The starting design is an 89-residue minibinder against the BTB domain of human nucleus accumbens-associated protein 1.

Target: CDVSVVVKGHAFKAHRAVLAASSSYFRDLFNNSRSAVVELPAAVQPQSFQQILSFCYTGRLSMNV

Starting binder: SEREIIALYRKQVKNMNLKLALKLVDEQIDKGSNGAETITFTRPKSADERDVYVGLIFIAGSNNASPEEKIRMLRLFKDAAKEELAARN

A model of the two together, with the target as the first chain:
């Protein structure tokens, strides 16, 4: 892993390339910072990011609406 | 706060395929309105569809939000996407 994503104090290790391949948001974020640590806005819930991470690595998700 | 959520959504839609995003958001709102218990995304058919799916997970990923609150968040995301589409002209 080459980045730590911090969400409300919870650290998640990941690969930049995996997140950027799935998400223009992360692609733009990583283009604007080379820091090994990236903090997401307070509006983002750790559970949401956990599901984003799973989706980026596996391509599968189920969630309630 | 709602301001922070709207700011997040504006950043998410900046480089997104907005016509696809609007279509998929409407589908999620319709599913939520019909009492769907779990929404499973099929395997994305394109990189653009994958990008939209990530945006939707940012919206819907908390078990603590009520169905009504999730639909309200989906509508805020839809508004941000419409605003960006209009700005691109």
């Amino acid at each position: 892993c080459d980045v730590s994503v911090v969400v409300k104090g919870h650290a998640f290790k990941a690969h930049r390339a995996v997140l950027a391949a799935s998400s223009s948001y992360f692609r733009d974020l990583f283009n604007n910072s080379r820091s090994a640590v990236v903090e997401l806005p307070a509006a983002v819930q750790p559970q949401s990011f956990q599901q984003i991470l799973s989706f980026c690595y596996t391509g599968r998700l189920s969630m309630n609406v | 706060s709602e301001r922070e959520i709207i700011a997040l959504y504006r950043k998410q839609v900046k480089n997104m395929n907005l016509k696809l995003a609007l279509k998929l958001v409407d589908e999620q709102i319709d599913k939520g309105s019909n009492g769907a218990e779990t929404i499973t995304f099929t395997r994305p058919k394109s990189a653009d569809e994958r990008d939209v799916y990530v945006g939707l997970i940012f919206i819907a990923g908390s078990n603590n939000a009520s169905p009504e609150e999730k639909i309200r968040m989906l509508r805020l995301f839809k508004d941000a996407a419409k605003e960006e589409l209009a700005a691109r002209n």

All structures and binding outcomes here are computed predictions, not measurements. The binder's first strand pairs with target L61 and M63, while helix 3 lays V54, I57 and F58 across a hydrophobic surface around target I52. Helix 1 covers target Y25. Residues belong to the binder unless marked as the target's.

## Candidate 1: F41M, V54L

Strand residue F41 touches target L61 and M63, and V54 sits against target S22, S23, I52 and F55. Should the binder carry both substitutions, its predicted affinity falls sharply. M41 keeps the backbone pairing but loses target M63, while L54 also reaches target C56. Lost aromatic packing or crowding by leucine could be responsible.

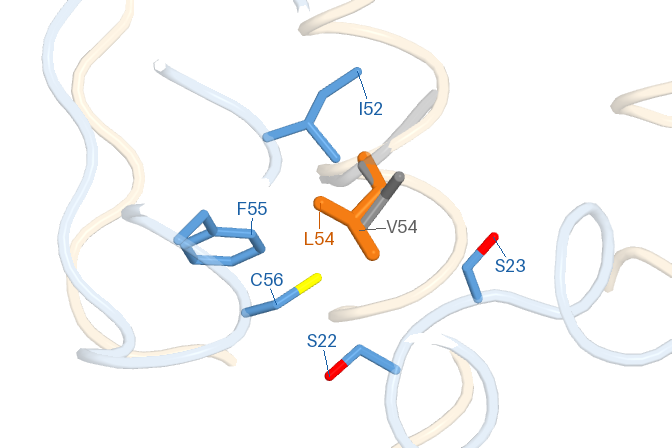
V54L beside target S22, S23, I52, F55 and C56, with the old side chain gray, the new orange and target residues blue. Dashes in these pictures mark polar contacts in a single prediction; a bond that most other predictions lack is treated as absent in the text.

## Candidate 2: I39P, R50N

I39 pairs with the backbone of target M63, and R50 in helix 3 hydrogen-bonds to target S22 and touches target F55. With these substitutions installed, the modelled binder proves far inferior. Both hydrogen bonds disappear and the binder shifts position. Proline has no backbone NH, so it plausibly disrupts the strand pairing, though R50N may contribute.

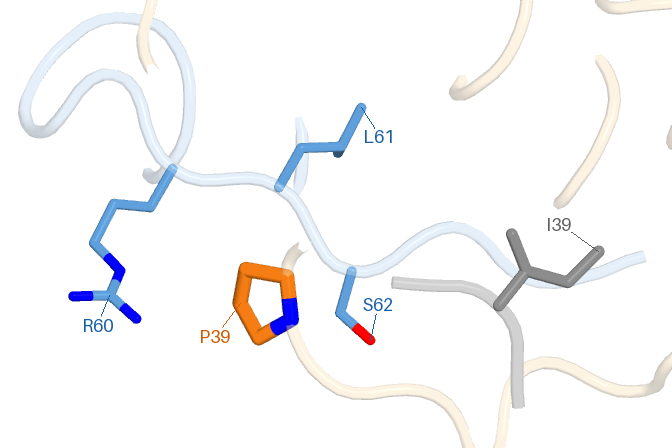
I39P near target R60, L61 and S62, with the old binder laid onto the new pose.

## Candidate 3: I5L, Y53K

I5 in helix 1 grazes target A43, and Y53 in helix 3 rests on target F55. Carrying this pair, the binder is predicted to attach about as firmly. K53 still meets target F55, suggesting that lysine's hydrocarbon stem can replace the ring. The start remains the running best.

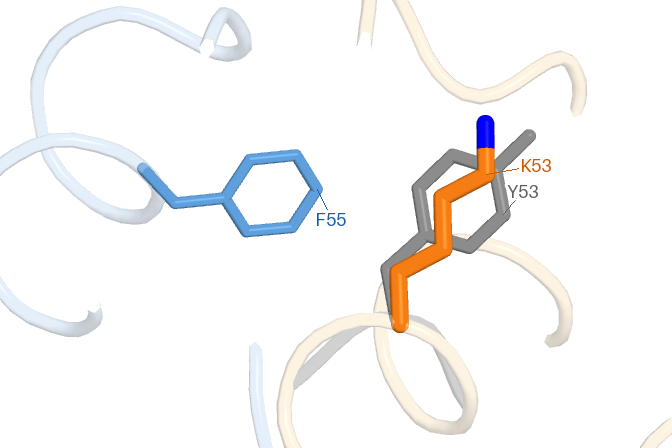
Y53K beside target F55.

## Candidate 4: I5D, G32L

I5 lies at the rim by target A43, and G32 in helix 2 just reaches target V65. Following these substitutions, the binder is expected to bind more strongly, and it becomes the running best. D5 remains peripheral and L32 has no consistent partner. Elsewhere, S62 gains a hydrogen bond to target Q47 while the strand loses two, so the contacts do not readily explain the gain.

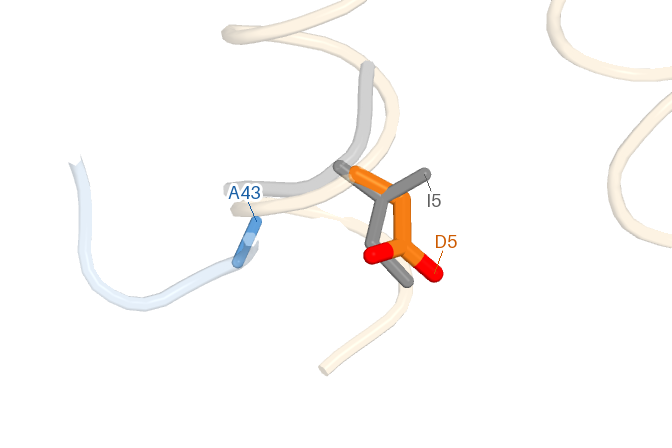
I5D beside target A43.

## Candidate 5: E37K, Y53K

Loop residue E37 brushes target V65, and Y53 leans on target F55. Once both lysines are introduced, predicted binding becomes slightly tighter, and both carry forward. K37 pairs with the backbone of target V65, I39 regains its bond to target M63, and K53 keeps the existing contact. Longer strand pairing may account for the edge.

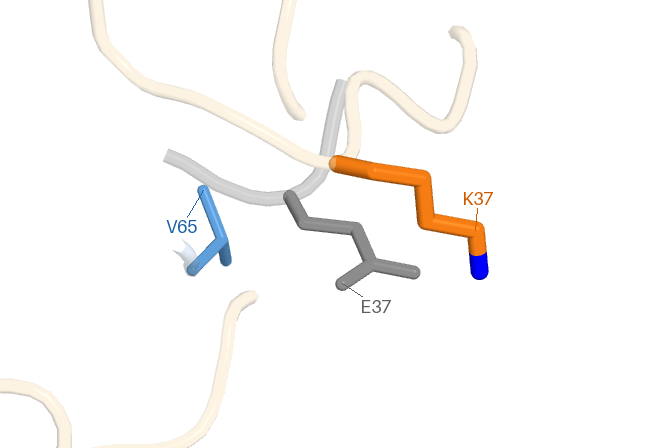
E37K beside target V65.

## Candidate 6: E4D, D51N, K53R, P67R

E4 in helix 1 skims target A42 and A43, and D51 in helix 3 hydrogen-bonds to target S24. K53 touches target F55, and P67 in helix 4 touches target V65. All told, this variant is predicted to bind much the same, and is set aside. N51 preserves the hydrogen bonds, suggesting that charge is dispensable there, and both arginines keep their predecessors' partners.

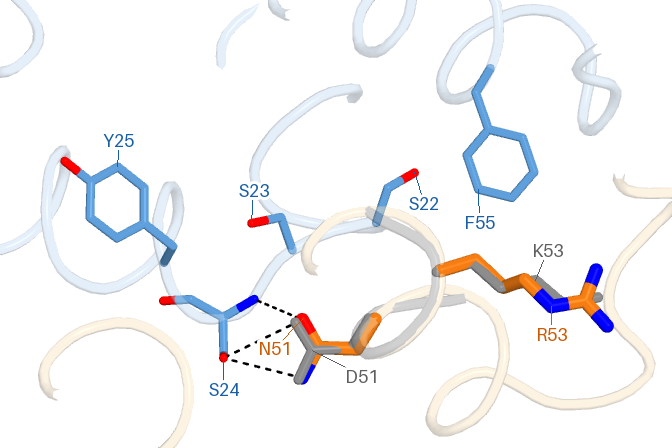
D51N and K53R with target S22 through Y25 and F55.

## Candidate 7: T40Y, P67M

Strand residue T40 lightly contacts target L61 and S62, while P67 meets target V65. Should the binder carry these substitutions, its computed affinity holds steady, leaving the running best unchanged. Y40 settles against target S62 while M67 only grazes target V65, possibly an even trade.

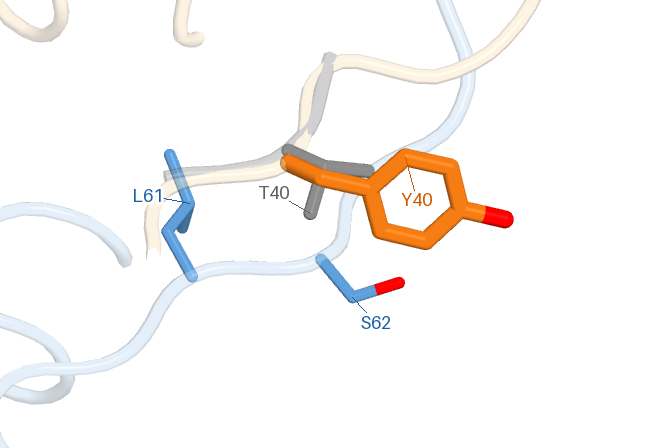
T40Y beside target L61 and S62.

## Candidate 8: G55A, S62D

G55 in helix 3 has no regular target partner, while loop residue S62 contacts target Q45, Q47 and S48. With this pair installed, the binder proves roughly equivalent in the prediction, and neither substitution is kept. A55 stays off the interface. D62 loses target Q47 but retains a backbone hydrogen bond to target S48, which may explain the tolerance.

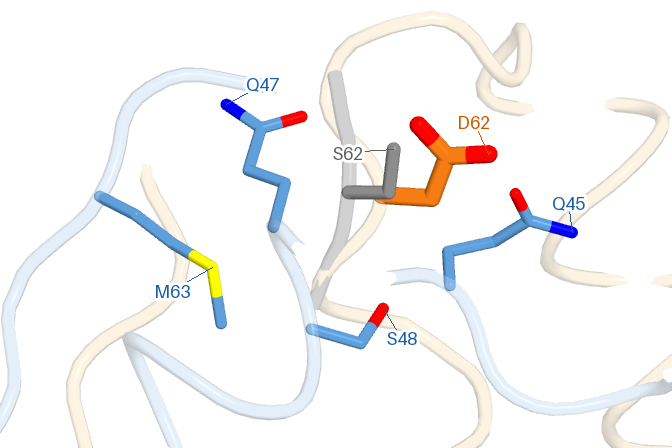
S62D with target Q45, Q47, S48 and M63.

## Candidate 9: K11A, K37E, A60L, N63P

K11 in helix 1 touches target Y25, and K37 pairs with target V65. A60 in helix 3 scarcely reaches target M63, and loop residue N63 hydrogen-bonds to target Q47. Carrying all four substitutions, the binder is predicted to attach more firmly, making it the running best.

L60 now lies against target M63 and V65. A11 and E37 keep the earlier contacts, and P63 rests on target Q47 without the hydrogen bonds. Fuller hydrophobic coverage by leucine is a reasonable explanation, but no candidate isolates it.

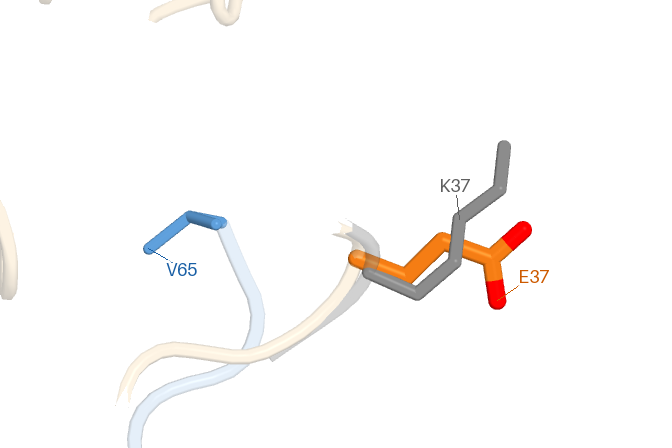
K37E beside target V65.

## Candidate 10: E37K, D51N

E37 pairs with the backbone of target V65, and D51 hydrogen-bonds to target S24. Following these substitutions, modelled binding is about as strong as before, so the running best stands. Those hydrogen bonds all survive, presumably because none requires a negative charge.

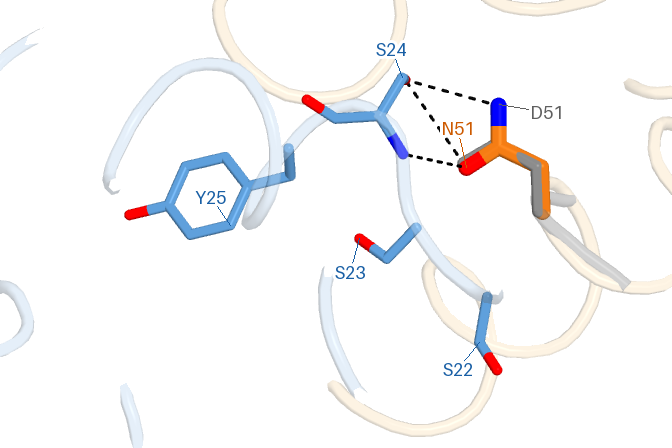
D51N beside target S22 through Y25.

## Candidate 11: A36E, T42A, D51E, P67R

Loop residue A36 and P67 skim target V65, loop residue T42 skims target F55, G59 and R60, and D51 bonds to target S24. Once these substitutions are introduced, the design becomes a weaker predicted binder. E51 keeps the hydrogen bonds and R67 meets target V65, but F41 loses target M63 and V54 loses target S23. Central packing may be disturbed, though no single substitution can be blamed.

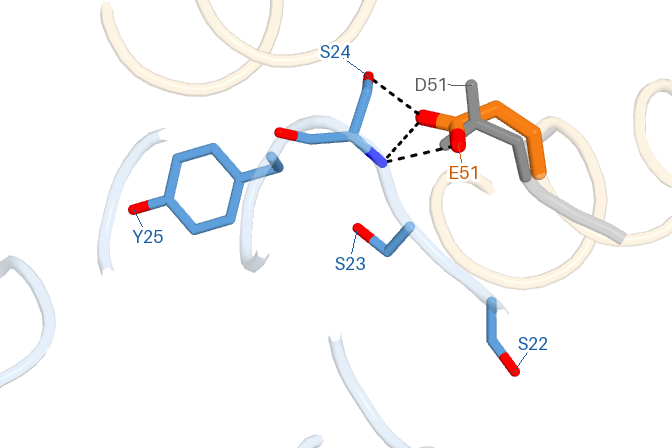
D51E beside target S22 through Y25.

## Candidate 12: E4V, A36I

Both sites are marginal, E4 by target A42 and A43, and A36 by target V65. All told, this variant is expected to bind more weakly. V4 gains closer contact with target A43 as L8 loses it, I36 stays marginal, and F41 again loses target M63. The added hydrophobic bulk seems to rearrange packing without improving it.

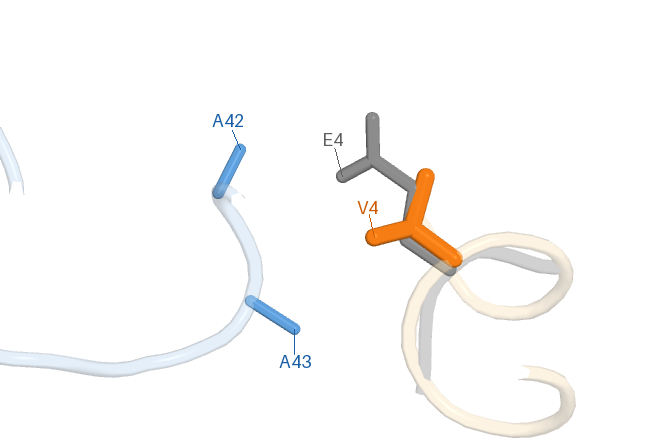
E4V beside target A42 and A43.

## Candidate 13: E4W, E37D, F58L, P67W

F58 nestles among target Y25, F26, V44 and I52. E37 pairs with target V65, which P67 grazes, and E4 borders target A42 and A43. Should the binder carry all four substitutions, its predicted affinity drops steeply. Of phenylalanine's four partners, L58 retains only target I52, though its backbone bonds to target S48. D37 keeps the pairing, and neither tryptophan makes much contact. An underfilled aromatic pocket is the likeliest cause, although F58L is never tested alone.

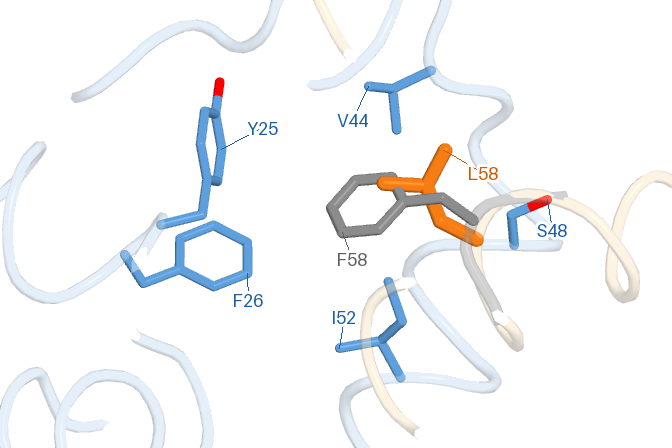
F58L with target Y25, F26, V44, S48 and I52.

## Candidate 14: T38V, T40W, P44Y, P63S

On the strand, T38 brushes target M63 through V65 and T40 hydrogen-bonds to target S62. Loop prolines P44 and P63 touch target F55 and Q47, respectively. With these substitutions installed, the modelled binder proves slightly inferior. V38 remains marginal, W40 lies against target R60 and S62 without the hydrogen bond, and Y44 loses steady contact. A new bond from S63 to target Q47 may partly offset those losses.

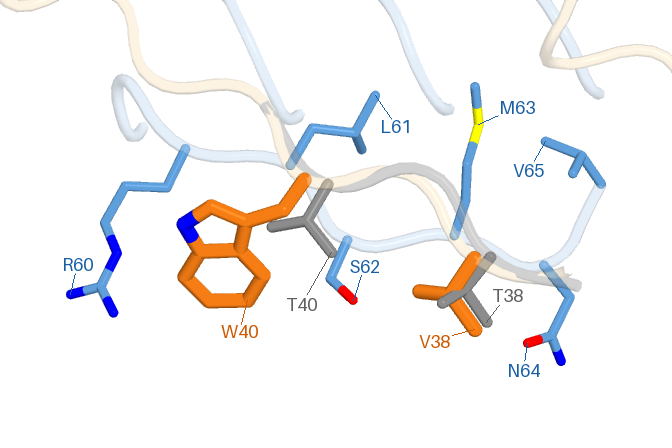
T40W and T38V along target R60 through V65.

## What the predictions favor

Candidate 9 is the overall best, with far better predicted binding than the start. It carries I5D, K11A, G32L, Y53K, A60L and N63P, with position 37 back at glutamate.

Final binder: SEREDIALYRAQVKNMNLKLALKLVDEQIDKLSNGAETITFTRPKSADERDVKVGLIFILGSPNASPEEKIRMLRLFKDAAKEELAARN

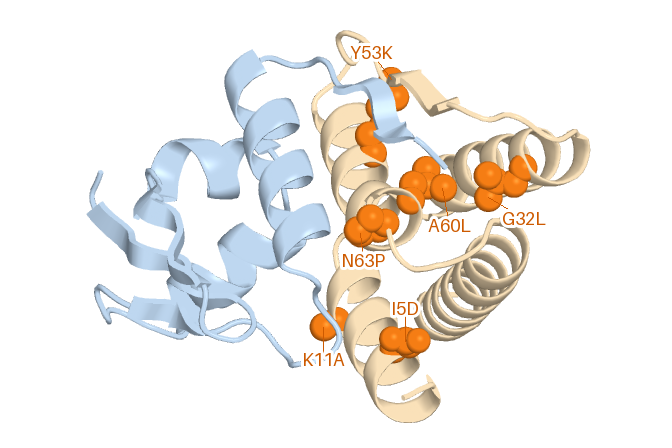
The final complex, target pale blue and binder pale orange, with side chains that differ from the start as orange spheres.

The predictions favor a binder whose backbone at 37, 39, 41 and 43 pairs with target V65, M63, L61 and G59. Beside that strand, they favor closely fitted hydrophobic side chains: aromatic at 41 and 58, compact valine at 54, and larger aliphatics at 57 and 60, with L8 helping cover target Y25.

Position 51 suits a short hydrogen-bonding residue, aspartate or asparagine, facing target S24. Position 53 accepts tyrosine, lysine or arginine against target F55, and 37 accepts either charge. Judging from grouped substitutions, the predictions disfavor proline within the strand, loss of either central phenylalanine, a larger residue at 54, and hydrophobic substitutions at rim positions 4 and 36.